Designing a nanobody against UPF0122 protein A6P36_03610

The target is UPF0122 protein A6P36_03610 from unclassified Candidatus Arthromitus, or possibly one domain of it: MDKKDLENRNQIILLIDVYGELLTEKQKRILELYFFDDLSLVEISKINNSSRQSILYSINKSIDQLKIFEEKMKILEKDRELKTKKEILLKKLSECLDYDSNCELYNFIENM

The starting nanobody, numbered sequentially along its chain, is: EVQLVESGGGLVQAGGSLRLSCVASGIISRTNLMAWYRQPPGNERDWVATIADGNGAYADSVKGRFTVSRDNAKNTLYLQMNSLEPEDTATYYCWDGSNKIWGQGTLVTVSS

Predicted complex (target, then binder):
């Protein structure tokens, strides 16, 4: 598994964590088996009594639905933007303020 | 701990309207992913509508008929249901995606 495939897999896992409950129970279960339990399409098809092609279709459809939810809700995008702003602010504070003397301010920013 | 309490369910004739409410027992951020689900009798729980930071999305079966909204000052999520059909009969559940908690549900019965 190359680095791009690992990063794409991690992005899908984040989408499942945030938006997975918006899918049907069947869709969510198939995604969990594939991405969290690392079952093959053949193993999942046996569990679900479905064809391998049907399972692959379900996975791809579910991923597309998760991406549409992120396009509309932007929860992950906004979370990344906030994290970046926090990192920039903390770096600027560290250039001017000692952490030990300003612990409460640093803690407040990190927990925003 | 945060608790969610749904209300507003009842018996309504086809073509009618209901507004469901979901009150949270604590302050919830307007950026929290909140959702409505429904479970028709003898069926699985289905996603209905979701909202985060003013951005909403709807299941195809309810688009144009249902509207999700929030009143952050009252810690309340709403579902306005118009042009109700017998197929909308279900127990409706509120969900907070950030805290991963469900409400107890409120029954909506739509008679022909």
């Amino acid at each position: 598994m190359d680095k791009k495939d690992l990063e794409n897999r991690n992005q899908i896992i984040l989408l499942i964590d945030v938006y997975g409950e918006l899918l049907t129970e069947k869709q969510k279960r198939i995604l969990e088996l594939y991405f969290f339990d690392d079952l093959s399409l053949v193993e999942i098809s046996k569990i679900n009594n479905s064809s391998r092609q049907s399972i692959l279709y379900s996975i791809n459809k579910s991923i597309d639905q998760l991406k549409i939810f992120e396009e509309k809700m932007k929860i992950l995008e906004k979370d990344r933007e906030l994290k970046t702003k926090k990192e920039i602010l903390l770096k600027k504070l560290s250039e001017c303020l000692d952490y030990d003397s300003n612990c409460e301010l640093y803690n407040f920013i990190e927990n925003m | 701990e945060v608790q969610l309490v749904e209300s507003g369910g009842g018996l309504v004739q086809a073509g009618g309207s209901l507004r469901l409410s979901c009150v949270a027992s604590g302050i919830i951020s307007r950026t929290n992913l909140m959702a409505w689900y429904r479970q028709p009798p003898g069926n699985e729980r289905d996603w209905v509508a979701t909202i985060a930071d003013g951005n909403g999305a709807y299941a195809d079966s309810v688009k144009g008929r249902f509207t999700v909204s929030r009143d952050n000052a009252k810690n309340t999520l709403y579902l306005q249901m118009n042009s109700l059909e017998p197929e909308d009969t279900a127990t409706y559940y509120c969900w907070d995606g950030s805290n991963k908690i469900w409400g107890q549900g409120t029954l909506v019965t739509v008679s022909s």

All structures and binding outcomes here are predictions, made by scoring computed interfaces, and none is measured.

1. Q: How does the starting nanobody fare with G56->M and A57->M in CDR2, plus W95->R in CDR3? A: The mutant is inferior by the score, so the start remains the current lead. In the start, G56 grazes the target's M73, A57 packs against its F69, and W95 rests on its E21. The mutant has no reliable modelled pose, and any of the three swaps could be responsible.

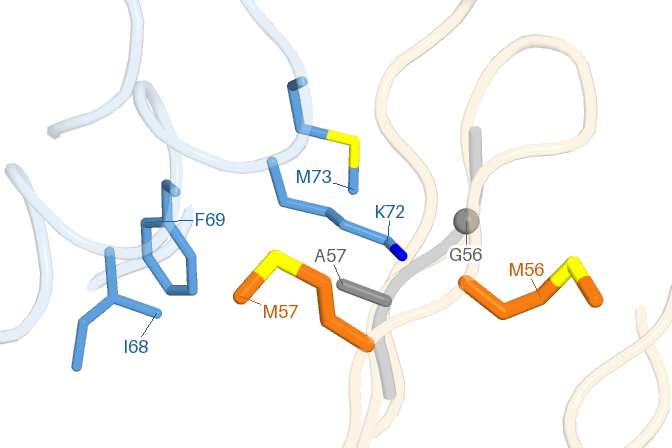
A57->M and G56->M are shown near the target's I68, F69, K72 and M73, with old side chains in gray, new ones in orange and target residues in blue. Only one of the repeated predictions is pictured each time, with dashes for its possible hydrogen bonds; the discussion ignores those that don't recur across predictions.

2. Q: What about T31->N in CDR1, A57->L in CDR2 and K100->R in CDR3? A: This combination is inferior to the start and is dropped. Beforehand, T31 has no stable contact, A57 lies against the target's F69, and K100 just reaches its D17. Afterward the binder cannot be placed with confidence, so contacts offer no explanation.

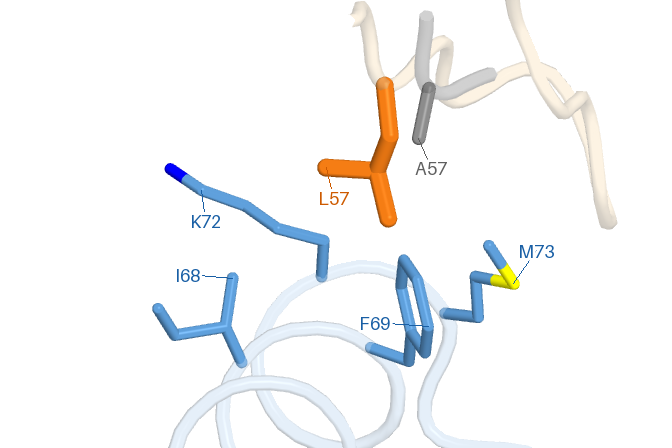
A57->L is shown with the target's I68, F69, K72 and M73.

3. Q: What happens when CDR2 takes T50->I and G56->L? A: The score rates this mutant superior, and it becomes the current lead. T50 packs against the target's L22 and M73, and I50 keeps both while adding F69. Isoleucine replaces threonine's hydroxyl with hydrocarbon, which plausibly suits these three nonpolar residues. L56, like the glycine before it, only brushes the target's M73, while the binder's N55 gains a hydrogen bond to the M73 backbone. The two swaps share the credit for now.

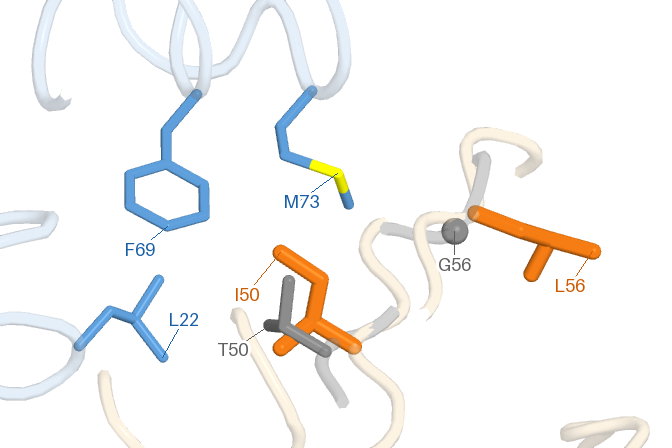
T50->I and G56->L are shown with the target's L22, F69 and M73.

4. Q: What does A57->M do alone on this background? A: It is superior by the score and is carried forward. In the previous lead, A57 only skims the target's K72 and M73, whereas M57 packs against both and against F69. A long, flexible, nonpolar side chain seems to fill space that alanine leaves open. The binder's framework also benefits: W47 gains a hydrogen bond to the backbone of the target's L22, and K63 is no longer close to the like-charged target K72.

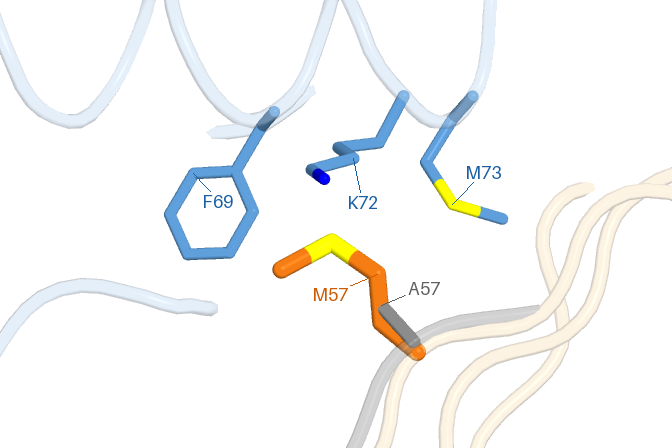
A57->M is shown with the target's F69, K72 and M73.

5. Q: How do M57->I and K100->N compare with the current lead? A: Together they are far inferior, and both are discarded. The lead has M57 against the target's F69, K72 and M73, and K100 hydrogen-bonded to the backbone of its D17. The mutant yields no dependable pose. Branched isoleucine may fit less well than methionine, or asparagine may be too short to stand in for lysine.

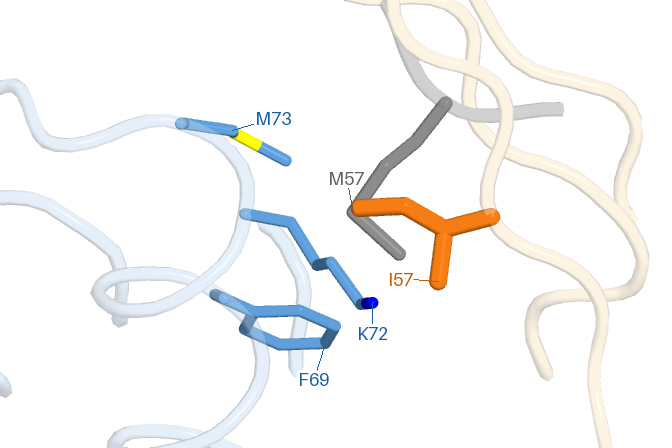
M57->I is shown with the target's F69, K72 and M73.

6. Q: What is the effect of T31->N by itself? A: The score is about level, and the current lead keeps T31. Threonine has no lasting contact here, and asparagine only grazes the target's I75. Trading one small polar residue for another at the edge of the interface apparently changes little.

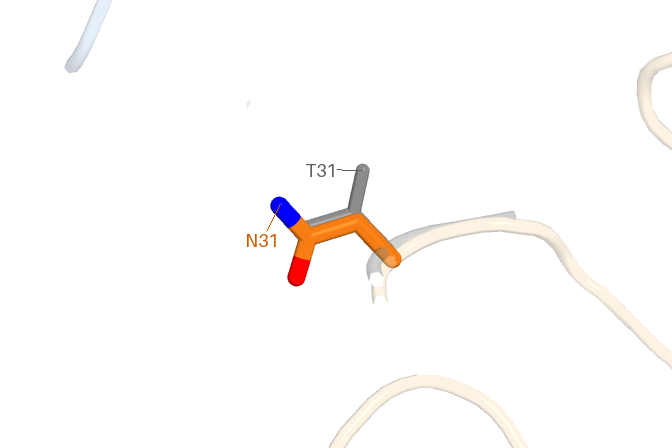
T31->N is shown with no target residue near enough to draw.

7. Q: And G97->A, in CDR3? A: This mutant is inferior by the score and is not kept. G97 has no regular contact with the target, and A97 makes only a faint one with its V18. That does not explain the loss, though the loop may need a backbone shape that glycine adopts more easily.

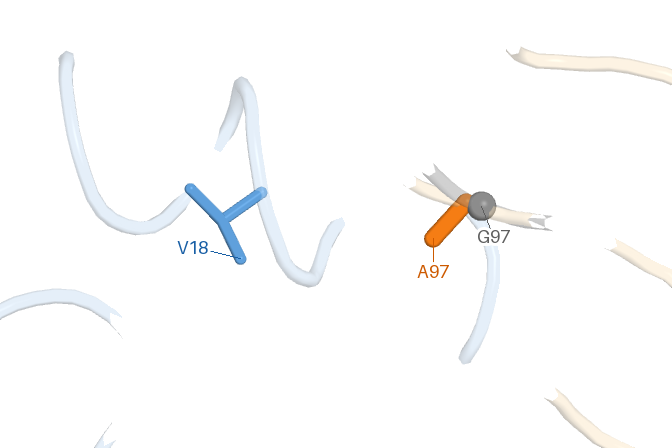
G97->A is shown with the target's V18.

8. Q: What comes of L33->R in CDR1? A: By the score it is far inferior, so leucine stays. L33 packs against the target's V18, Y19 and I75, a largely hydrophobic group of helix residues. With arginine, no convincing pose emerges. The likely reason is that a long, charged side chain is costly to bury among such neighbors.

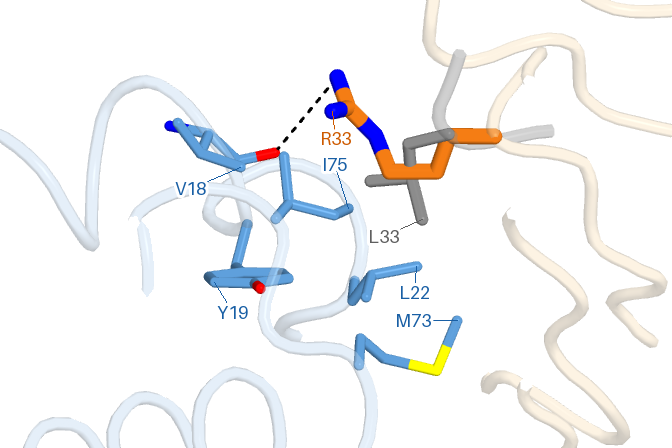
L33->R is shown with the target's V18, Y19, L22, M73 and I75.

9. Q: What if I50->T restores the original residue? A: The result is far inferior to the current lead, which retains I50. Isoleucine sits against the target's L22, F69 and M73, while the threonine mutant has no trustworthy pose. This single swap isolates the value of I50 in the current lead, and suggests that the patch favors isoleucine's larger, wholly nonpolar side chain.

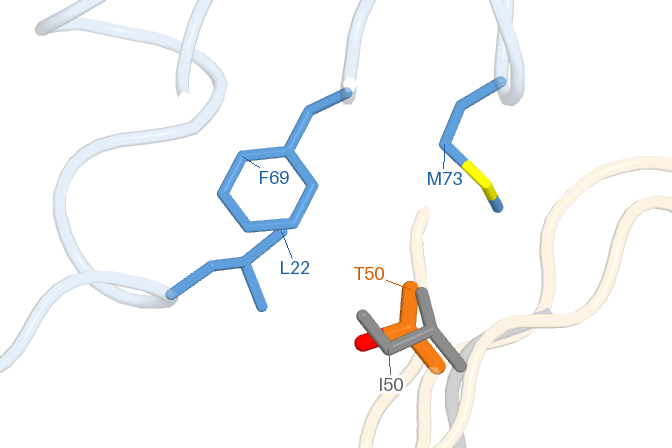
I50->T is shown with the target's L22, F69 and M73.

10. Q: How does N55->Y in CDR2 fare? A: The score judges it far inferior, and it is set aside. N55 both packs against the target's M73 and hydrogen-bonds to its backbone. With tyrosine, the binder's placement is uncertain. A bulky ring probably cannot reproduce the close approach of asparagine's small amide.

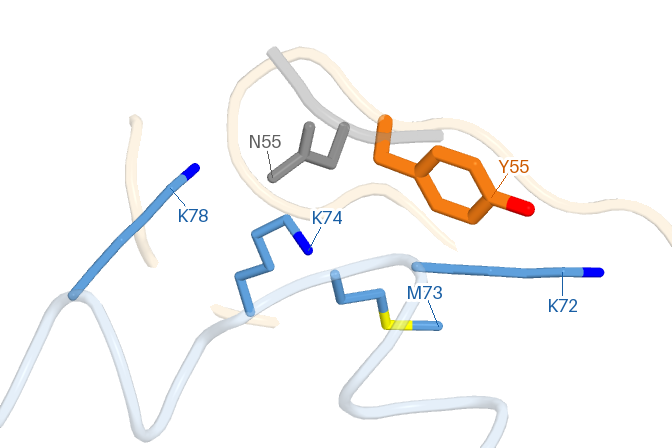
N55->Y is shown with the target's K72, M73, K74 and K78.

11. Q: What follows from I51->R and D53->Y, both in CDR2? A: The pair is far inferior by the score, and neither is kept. In the current lead, I51 has only slight contact with the target's M73, and D53 forms a salt bridge with its K78. The mutant gives no firm pose. Tyrosine cannot supply the negative charge, and arginine may disturb the binder's own packing, but the two effects cannot be separated.

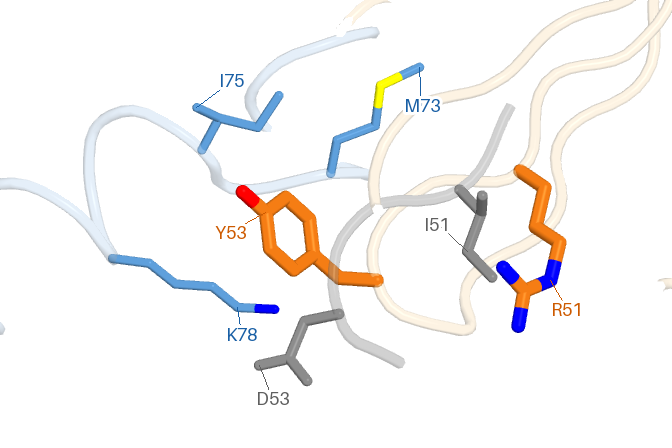
D53->Y and I51->R are shown with the target's M73, I75 and K78.

12. Q: Where do D53->L and K100->I leave the design? A: They leave it inferior, so the current lead stands. L53 packs against the target's K78 but cannot form the salt bridge that D53 makes. I100 has no consistent contact, whereas K100 hydrogen-bonds to the backbone of the target's D17. Nonpolar side chains seem poor substitutes at one or both of these polar sites.

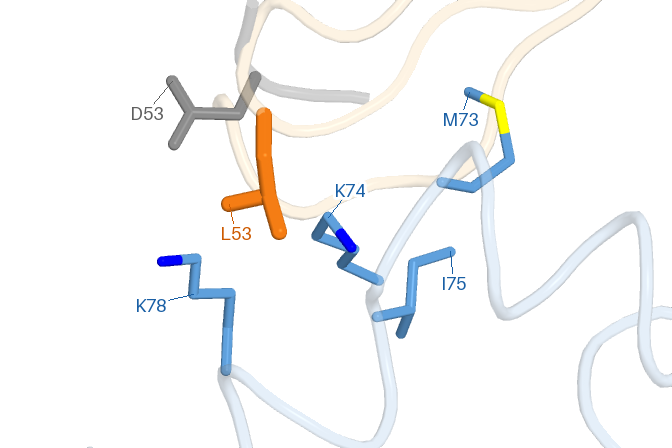
D53->L is shown with the target's M73, K74, I75 and K78.

13. Q: What about L56->F together with K100->R? A: The mutant roughly ties by the score and is not adopted. F56 brushes the target's M73 just as L56 does. R100 preserves lysine's hydrogen bond to the backbone of the target's D17 and adds a salt bridge with that residue. An extra charge pair need not bring a net gain, perhaps because water competes for it.

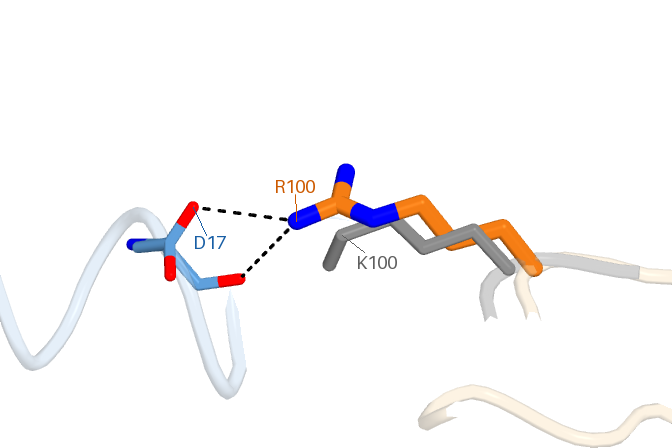
K100->R is shown with the target's D17.

14. Q: What happens when T31->N is joined by L56->T and Y58->D in CDR2? A: This mutant is superior by the score, and all three swaps enter the current lead. Where T31 has no stable contact, N31 packs against the target's I75 and hydrogen-bonds to both the I75 backbone and D79. T56 still only skims the target's M73, and position 58 has no steady partner before or after. The binder's L33 gains packing on the target's L22 as its W95 loses it. Since T31->N alone makes little difference, the other swaps may help position the asparagine, but no single one can be credited.

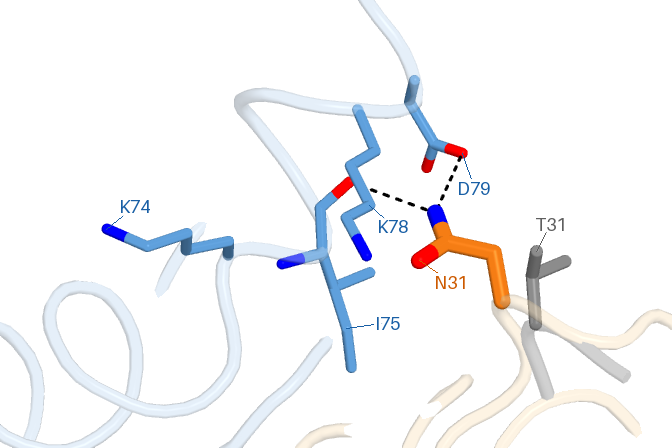
T31->N is shown with the target's K74, I75, K78 and D79.

15. Q: How does CDR2 respond to N55->G and M57->G? A: The double mutant is inferior and is left behind. N55's packing and backbone hydrogen bond with the target's M73 dwindle to light touches on K72 and M73. M57's packing on the target's F69 and K72 gives way to a graze of M73. The binder's L33 and A52 now pack against M73, and its D53 trades the salt bridge with the target's K78 for simple packing. These new contacts apparently do not make up for those lost.

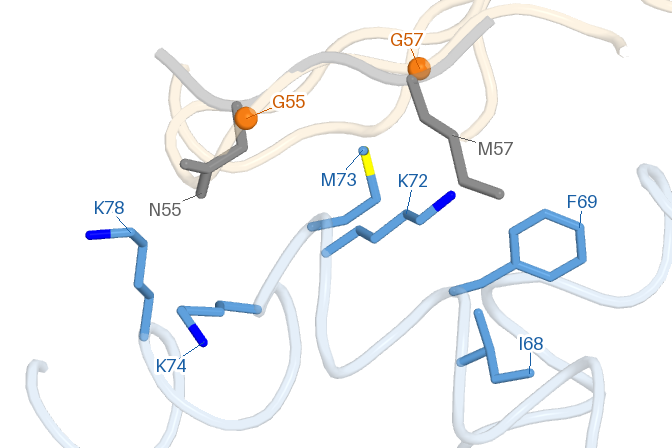
N55->G and M57->G are shown with the target's I68, F69, K72, M73, K74 and K78.

16. Q: What do N31->D, L33->V and I51->P do together? A: The score finds them far inferior, and the current lead is unchanged. There, N31 bonds to the target's I75 and D79, L33 packs against its Y19, L22 and I75, and I51 grazes its M73. The mutant has no reliable pose. Aspartate could repel the target's D79, valine could leave a gap, and proline could distort the binder's backbone.

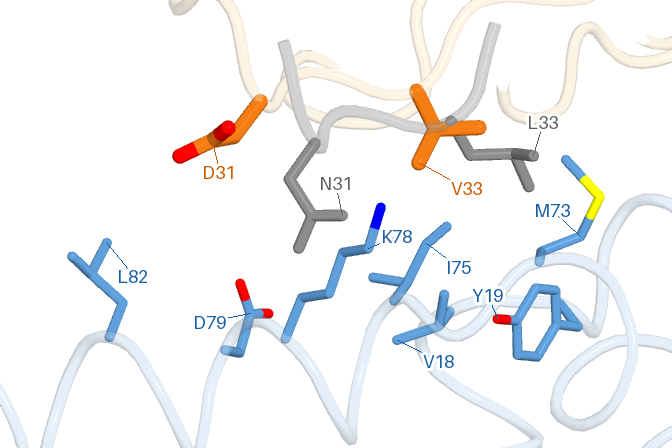
L33->V and N31->D are shown, with the mutant laid onto the earlier design's pose, near the target's V18, Y19, M73, I75, K78, D79 and L82.

17. Q: How does I50->T fare alongside S98->L and K100->R in CDR3? A: Far inferior by the score, this mutant is dropped. T50 still packs against the target's L22 and M73 but loses F69. Position 98 has no regular contact either way, and R100 keeps the hydrogen bond to the backbone of the target's D17. The binder's N31 also loses its hold on the target's I75 and D79. The earlier single swap makes T50 the main suspect, though the others may contribute.

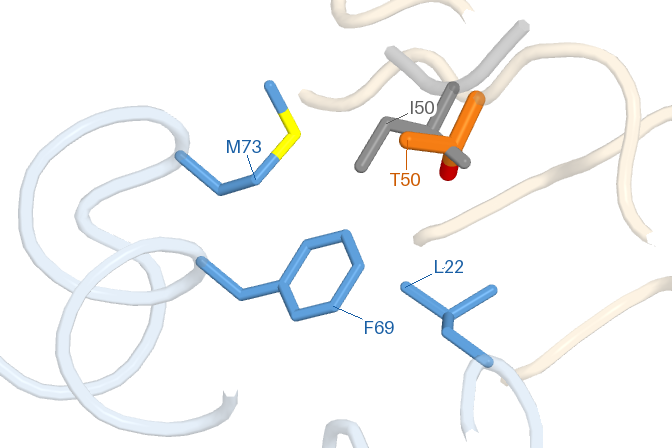
I50->T is shown with the target's L22, F69 and M73.

18. Q: What about I50->W with K100->H? A: This pair is far inferior to the current lead and is not kept. W50 packs against the target's Y19, E21 and L22, giving up isoleucine's contacts with F69 and M73. H100 loses the hydrogen bond to the backbone of the target's D17. The binder's M57 picks up the target's L22 and M73, but its L33 loses Y19 and L22, and its N31 no longer bonds to D79. Tryptophan may be too large for this site, although the histidine could share the blame.

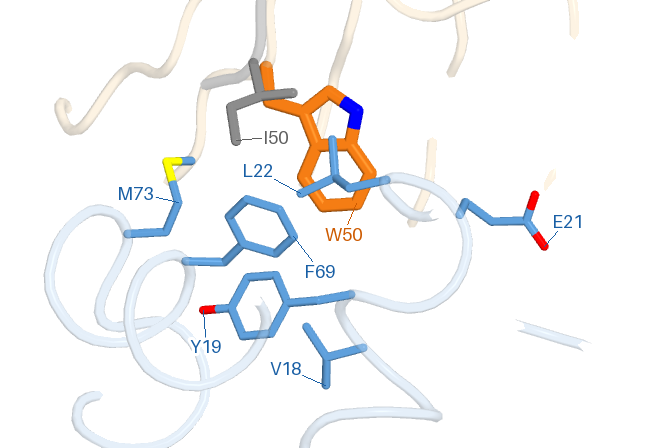
I50->W is shown with the target's V18, Y19, E21, L22, F69 and M73.

The best design overall is mutant 14, which carries T31->N, T50->I, G56->T, A57->M and Y58->D relative to the start. It is far superior to the start by the score, and its interface is predicted with confidence. Its sequence is: EVQLVESGGGLVQAGGSLRLSCVASGIISRNNLMAWYRQPPGNERDWVAIIADGNTMDADSVKGRFTVSRDNAKNTLYLQMNSLEPEDTATYYCWDGSNKIWGQGTLVTVSS

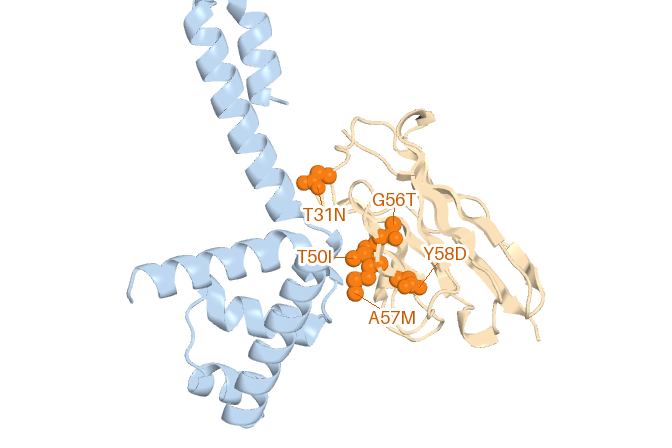
The whole final complex is shown with the target in pale blue, the binder in pale orange and side chains that differ from the start as orange spheres.

What does this target want from a binder? The predictions favor well-fitted nonpolar side chains over the helical surface formed by the target's Y19, L22, F69, M73 and I75. On the binder, that means isoleucine at 50, leucine at 33 and flexible methionine at 57, supported by W47 and A52.

Around this core, they favor polar groups with specific partners. The binder's N55 bonds to the backbone of the target's M73, D53 pairs with its K78, and lysine or arginine at 100 reaches its D17. N31 engages the target's I75 and D79, with a gain seen only alongside T56 and D58. The binder's Y37, W95 and W102 meet the target's E21, though none is tested alone.

Among single swaps, the predictions argue against arginine at 33, threonine at 50, tyrosine at 55 and, less strongly, alanine at 97. Combined swaps give less certain warnings against tryptophan at 50, stripping 55 and 57 down to glycine, and removing the charges at 53 and 100.